Binder design against a bacterial MPN domain-containing protein

Target sequence: MLVINRTVLEAVIAQAREELPYEACGYLAEKNGLVEAAISLTNIDKAADHFSLDPAEQFAAIKAMRGQGQHLRAVYHSHPETPARPSLEDIRLAYDPEISYVIISLADPERFEVKSFRISQGQVSSEEIQLVDEPSLG

Starting binder: NRERERVRERVRRLLEAFKEFIREVKDPREKRVLRWIYAKLKRRFEAEDADYEQILRQLQGLISFMLKHGDEESLEILKRYFGIQ

Modelled complex:
């Protein structure tokens, strides 16, 4: 189960909309079982159907998470024109079975679809997403 | 041509050094991400239409970042594998 702060997921969706027609991508940072931050990363391919990341930016994000007491919980990317399902390339490039792969589909502008997956040895399983709100502080 | 082959050989050597460096990385979260980065770069390196200069710039950028932000132990390991000082 992926447990995520509602405002963080809303920010990821907003990024995905802003970066149309290209795939948006980034990392979700977890602390104490809650995804509390998203780190937007640059899609250096500037493409609607694939993405790639800059290695220095990737590693810098991991170092920044450690400095905040966080760890990498998920990689996300958007599908501007296709459903929220991992492509064959997404599966082939999923090297870490201990994280989630989150896909945001913008194919239906009236109804955005967000799905989370676990991918291990080429096998894909659906993962439930639980949205939580931060405690009211007034 | 000769220049493309020279850059290809430089990238090949740097990827091998990077692979060996990763074996000595102590933090498991950093090691996993570096292995992921290595796998993607190696795959691109082996493609027929590989852009070796882009791969070289990306590897050099990563190494530069690690040199700037590494602790003393990481810096000693980086210097061994990538030369310098």
């Amino acid at each position: 189960m992926l447990v995520i702060n509602r405002t963080v997921l809303e920010a990821v969706i907003a990024q995905a909309r802003e970066e149309l027609p290209y795939e948006a991508c980034g990392y979700l940072a977890e602390k104490n079982g809650l995804v509390e931050a998203a780190i937007s990363l640059t899609n250096i391919d500037k493409a609607a159907d694939h993405f790639s990341l800059d290695p220095a930016e990737q590693f810098a994000a991991i170092k920044a998470m450690r400095g905040q007491g966080q760890h990498l919980r998920a990689v996300y990317h958007s599908h501007p024109e296709t459903p929220a399902r991992p492509s064959l390339e997404d599966i082939r490039l999923a090297y870490d079975p201990e994280i989630s792969y989150v896909i945001i589909s913008l194919a239906d502008p009236e109804r955005f679809e967000v799905k989370s997956f676990r991918i291990s040895q080429g096998q894909v399983s659906s993962e439930e997403i639980q949205l939580v709100d931060e405690p009211s502080l007034g | 041509n000769r220049e493309r082959e020279r850059v290809r050989e430089r990238v090949r050597r740097l990827l091998e050094a990077f692979k060996e460096f990763i074996r000595e990385v102590k933090d498991p979260r950093e090691k996993r991400v570096l292995r992921w980065i290595y796998a993607k770069l190696k795959r691109r390196f082996e493609a027929e239409d590989a852009d070796y200069e882009q791969i070289l710039r990306q590897l050099q950028g990563l190494i530069s970042f690690m040199l700037k932000h590494g602790d003393e132990e990481s810096l000693e390991i980086l210097k061994r594998y990538f030369g310098i000082q």

All structures and binding outcomes here are computed; none comes from an experiment.

Step 1. With A39K and R43Y in its second helix, the binder ranks about level with the starting design. K39 lies against target Y95, as the alanine does. Binder R43 sits near the like-charged target R92, and tyrosine removes that pairing while resting on both R92 and L93. The chemistry looks favorable, but the pair brings no predicted gain and is not kept.

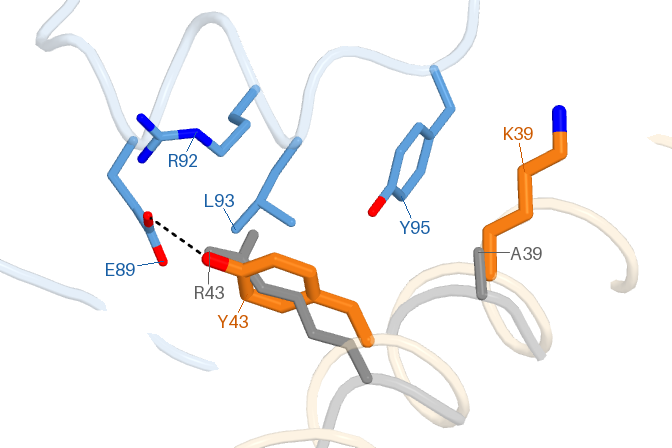
Binder R43Y and A39K beside target E89, R92, L93 and Y95, with old side chains gray, new ones orange and target residues blue. Throughout, dashed lines are the polar contacts of just the one model drawn; the text follows the consensus of the predictions, so the two can differ.

Step 2. R43E and H69D leave the prediction essentially unchanged. E43 turns the like-charge pairing with target R92 into a salt bridge. In the third helix, D69 forms another with target K63, which the histidine only grazes. Exposed salt bridges often repay little more than the cost of shedding water, which may apply here. The starting design remains the running best.

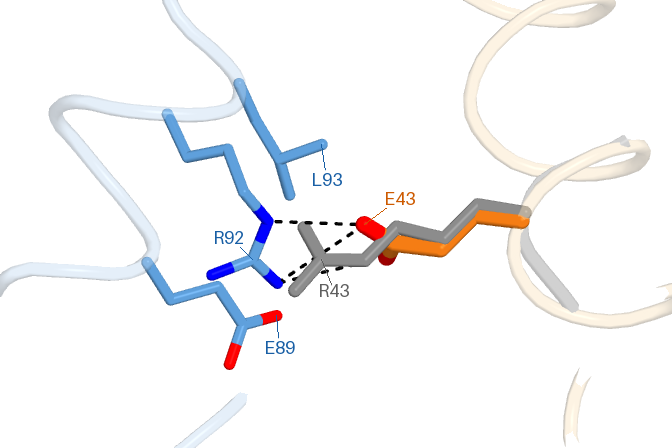
Binder R43E near target E89, R92 and L93.

Step 3. Q58I and M66I, both in the third helix, rank far worse. In the running best, binder Q58 rests on target P55 and binder M66 on target F59. The variant cannot be placed reliably on the target, so its contacts are unknown. Isoleucine branches close to the backbone and may fit poorly where a longer, flexible side chain serves, though either substitution could be responsible.

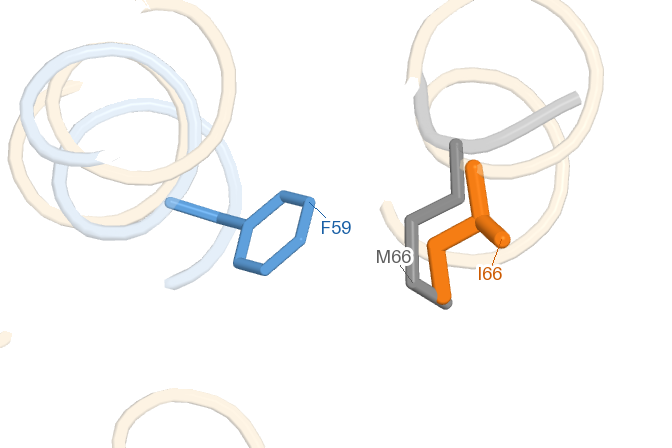
Binder M66I near target F59, with the variant laid onto the earlier design's pose.

Step 4. The pair K40V and R43Y comes out ahead in the prediction. Binder K40 only brushes target L93 and Y95, whereas valine settles against the Y95 ring. Y43 again covers target R92 and L93. A less charged, more hydrophobic face plausibly suits this patch. Since R43Y brings no gain in step 1, valine may matter more, but it is never tested alone. Both substitutions enter the running best.

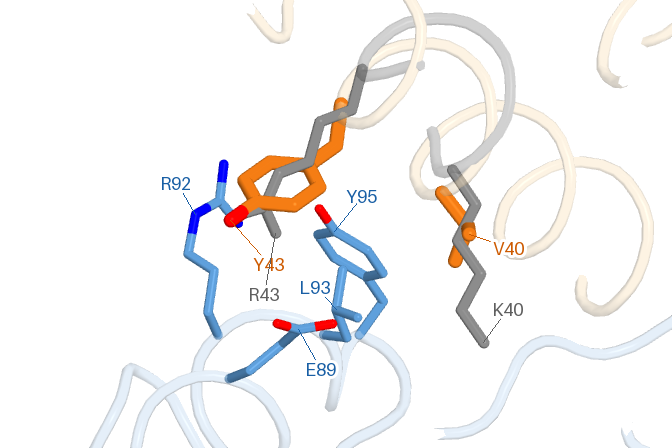
Binder R43Y and K40V beside target E89, R92, L93 and Y95.

Step 5. V33A with Q58S makes no clear difference to the ranking. Binder V33 touches target F59 and I62; alanine keeps only I62. Serine at binder position 58 still meets target P55. Elsewhere, binder F65 gains contact with target K63, while binder R29 leaves target H71 and binder R32 loses its salt bridge to target E98. The smaller side chains appear tolerated, but are not carried forward.

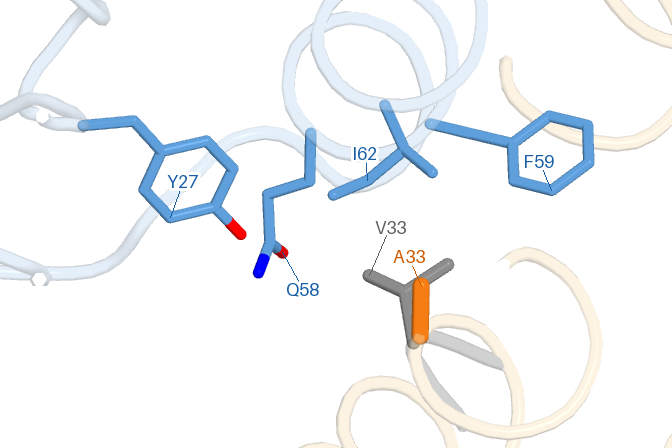
Binder V33A among target Y27, Q58, F59 and I62.

Step 6. A39L, Q58V and F65W together rank about the same as the running best. The binder shifts, and none of the new side chains holds a consistent contact, whereas their predecessors meet target Y95, P55, and F59 with A60, respectively. Because the pose differs, the tie says little about how these residues would fit the original one. The running best stands.

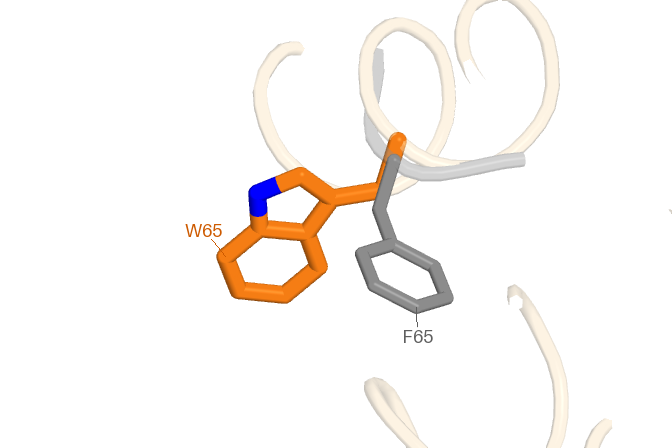
Binder F65W, with the old binder laid onto the new pose and no target residue close enough to draw.

Step 7. A variant carrying D27E, W36N and R44K is predicted to bind better. In the binder's loop, E27 preserves the aspartate's salt bridge to target R66. Binder W36 lies against target Y27, V75, Y95 and I99, while asparagine only skims target Q58, L93, Y95 and D96. K44 adds a hydrogen bond to target S52, where the arginine has no lasting contact. The new bond may help, or the tryptophan may be too bulky despite its contacts; the effects cannot be separated. All three join the running best.

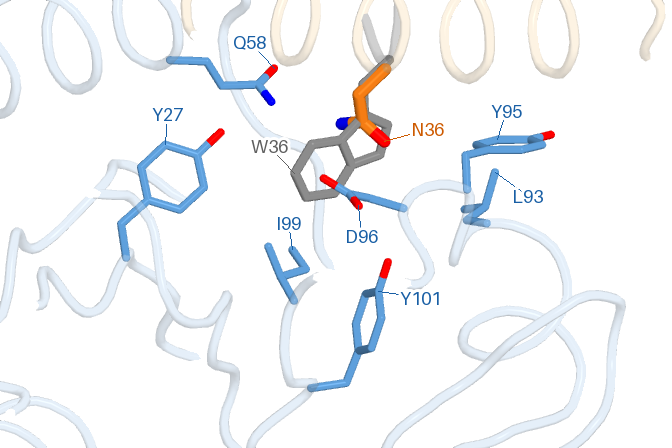
Binder W36N among target Y27, Q58, L93, Y95, D96 and I99.

Step 8. V25Y and Q58G yield neither a predicted gain nor a loss. Tyrosine reaches from the binder's loop to target F59, which the valine does not engage, while glycine nearly gives up target P55. Binder Q54 picks up target I44 and D45, but binder R29 loses target R66 and Q70, and binder V33 loses F59. These changes may offset one another, and neither substitution is kept.

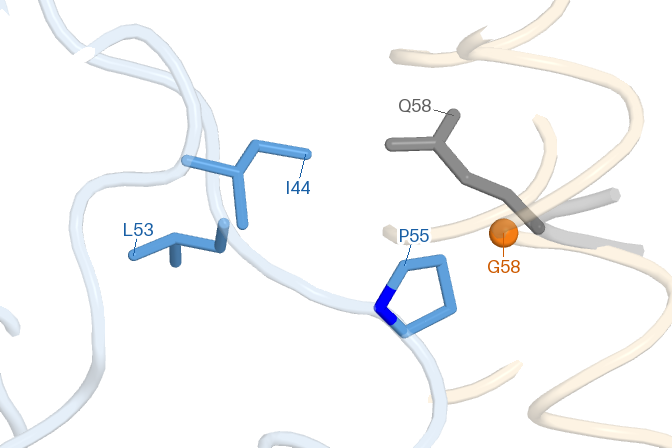
Binder Q58G near target I44, L53 and P55.

Step 9. R29A and R32H leave the ranking much as it is. Binder R29 hydrogen-bonds to target H71 and the Q70 backbone, but also lies against the like-charged target R66; alanine gives up both the bonds and the likely repulsion. H32 replaces a salt bridge to target D96 with a hydrogen bond and drops the contact with target E98. Neither arginine seems essential, though both stay in the running best.

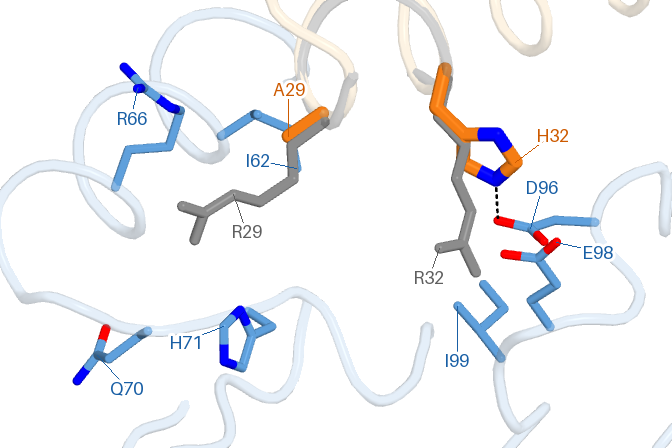
Binder R29A and R32H beside target R66, Q70, H71, D96 and E98.

Step 10. The combination V33S, N36E and M66L comes out behind in the prediction. S33 keeps target I62 but loses F59, E36 sits at the fringe of target L93 and Y95, and binder L66 meets F59 as the methionine does. Binder R29 also loses target R66 and Q70. Alanine at position 33 gives up F59 without penalty in step 5, so that loss alone is a weak explanation. A hydroxyl beside a hydrophobic surface, or an acid near target D96, may be the cost.

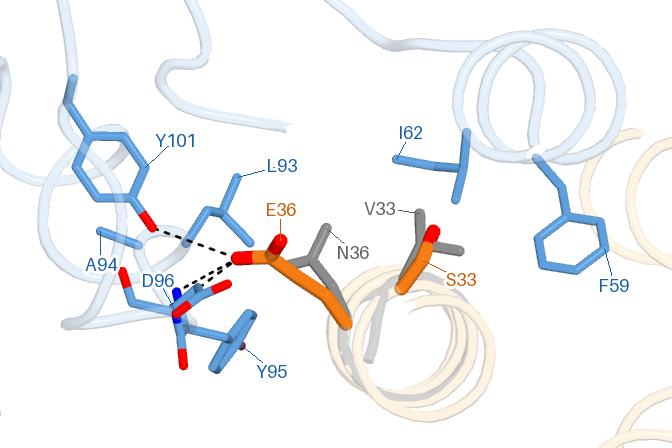
Binder N36E and V33S near target F59, I62, L93, Y95 and D96.

Step 11. R29Y with H69N is inferior by the score. Y29 keeps its contact and hydrogen bond with target H71 but not the arginine's contacts with target R66 and Q70. N69, like the histidine, is only marginally in touch with target K63, and binder V33 slips off target F59. Since alanine is tolerated at position 29, an awkward fit of the ring is more plausible than the missing arginine contacts, although H69N may contribute.

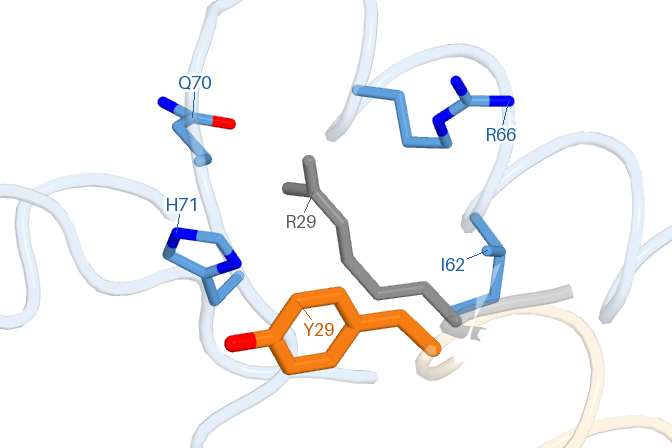
Binder R29Y beside target I62, R66, Q70 and H71.

Step 12. R32Y, L34I and Q58M bring a large predicted loss. Y32 rests on target D96 without the arginine's salt bridge or its contact with target E98. Binder I34 still meets target F59, and binder M58 still meets target P55. Binder R29 and V33 lose the same contacts as in step 8, where the ranking holds, and step 9 tolerates losing the salt bridge. The contacts therefore do not explain so steep a fall.

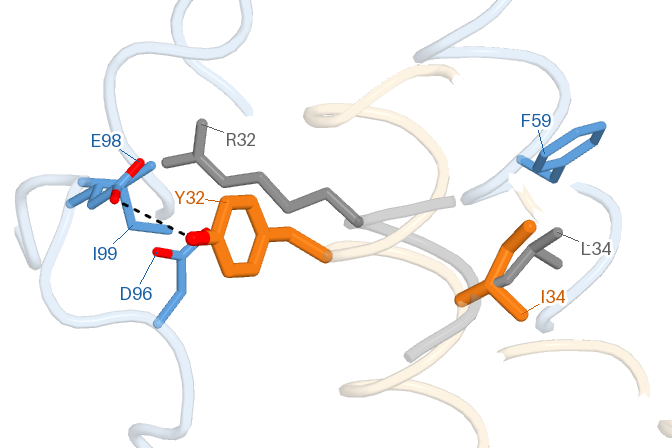
Binder R32Y and L34I near target F59, D96, E98 and I99.

Step 13. With R29Q and N36M, the design ranks alongside the running best. Q29 stays against target H71 and hydrogen-bonds to the backbone of target Q70 and L72, without placing a positive charge by target R66. M36 reaches target L72 and I99, a firmer contact than the asparagine makes. The interface looks better matched, yet no predicted gain follows and the running best is unchanged.

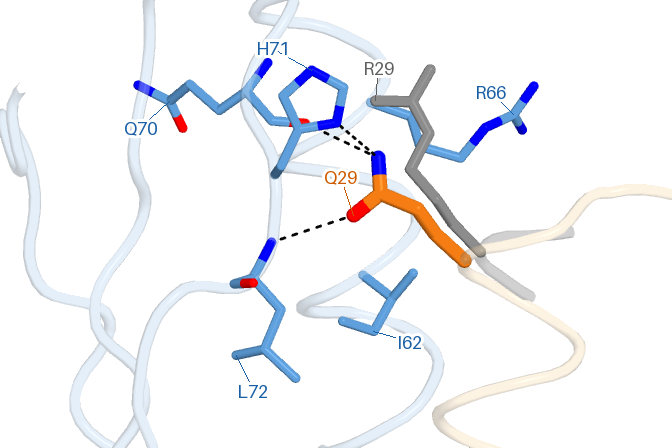
Binder R29Q beside target R66, Q70, H71 and L72.

Step 14. L34A and L62I are predicted to bind worse. Binder L34 lies against target F59, which alanine can hardly reach. Binder I62 retains the leucine's contacts with target P55 and F59, and binder F65 gains target K63. Poorer coverage of the F59 ring is a likely cause, though the changed branching at binder position 62 could also matter.

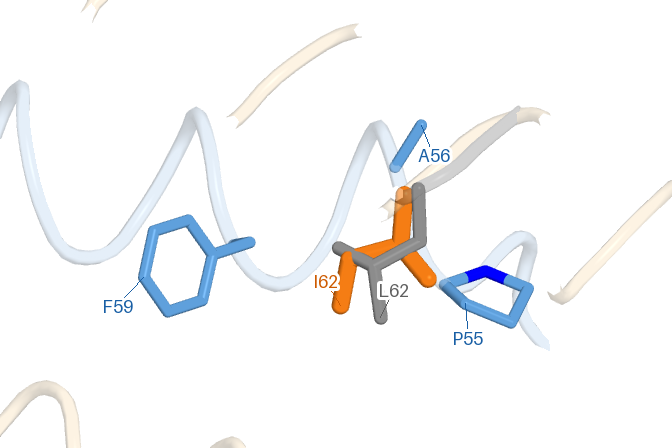
Binder L62I against target P55, A56 and F59.

Step 15. N36Y, Y43S and K44R rank worse than the running best. Y36 gains contact with target Y95. S43 hydrogen-bonds to target R92 but gives up the tyrosine's coverage of R92 and L93, and binder R44 loses the lysine's bond to target S52. Restoring an aromatic at 36 and arginine at 44 partly undoes step 7, which fits the decline, but the smaller residue at 43 could equally contribute.

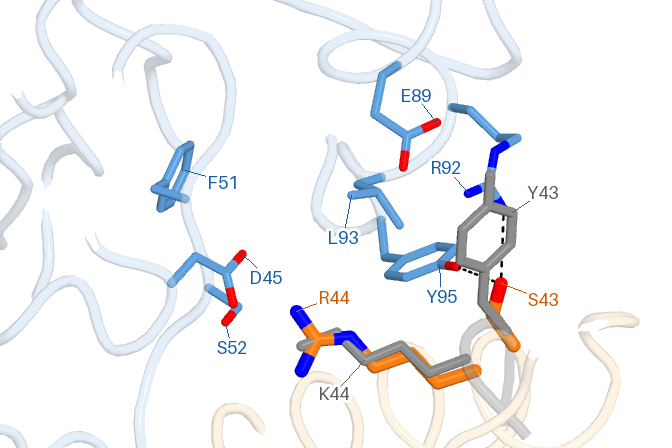
Binder Y43S and K44R near target S52, R92, L93 and Y95.

Step 16. V40K, L41K and K44L fall far behind in the prediction. In the running best, these binder positions meet target Y95, P55 and S52, respectively; the variant has no dependable bound arrangement. Lysines at 40 and 41 would put charge against nonpolar surfaces, and leucine cannot supply the side-chain hydrogen bond at 44. The starting design docks with K40 and without that bond, so suspicion falls on L41K or the combination.

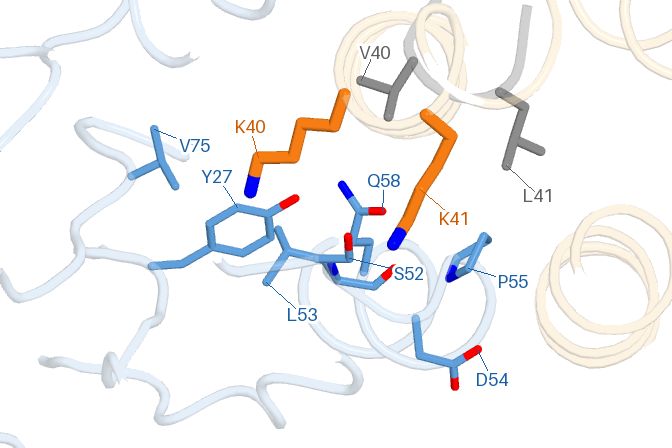
Binder V40K and L41K near target Y27, S52, P55 and Q58, with the variant laid onto the earlier design's pose.

The best design overall is the one from step 7, carrying D27E, W36N, K40V, R43Y and R44K. It ranks far better than the start, and its interface is predicted with confidence.

Final binder: NRERERVRERVRRLLEAFKEFIREVKEPREKRVLRNIYAVLKYKFEAEDADYEQILRQLQGLISFMLKHGDEESLEILKRYFGIQ

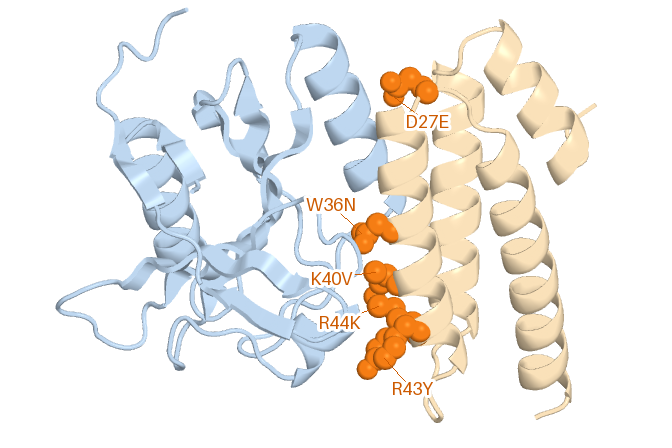
The whole final complex, with the target pale blue, the binder pale orange and side chains that differ from the start as orange spheres.

The predictions favor a binder that covers the target helix bearing P55, F59 and I62 with hydrophobic side chains. Binder V33, L34, I37, L41, L62, F65 and M66 provide that surface. A second patch, target R92, L93 and Y95, suits small nonpolar residues at binder positions 39 and 40 and a tyrosine at 43. At the edges, the favored design uses binder glutamates at 27 and 30 against target R66, with E30 also pairing with target K63. It adds a lysine at 44 to hydrogen-bond to target S52 and a small, neutral residue at 36, where methionine also appears tolerated.

Binder positions 29, 32 and 58 accept some smaller residues, and extra salt bridges at 43 and 69 bring no predicted gain. The predictions argue against charge at binder positions 40 and 41, shrinking L34, aromatics at 29, 32 or 36, and isoleucine in place of binder L34, Q58, L62 or M66. Each of these cautions rests on substitutions made in combination, so none is established for a single position.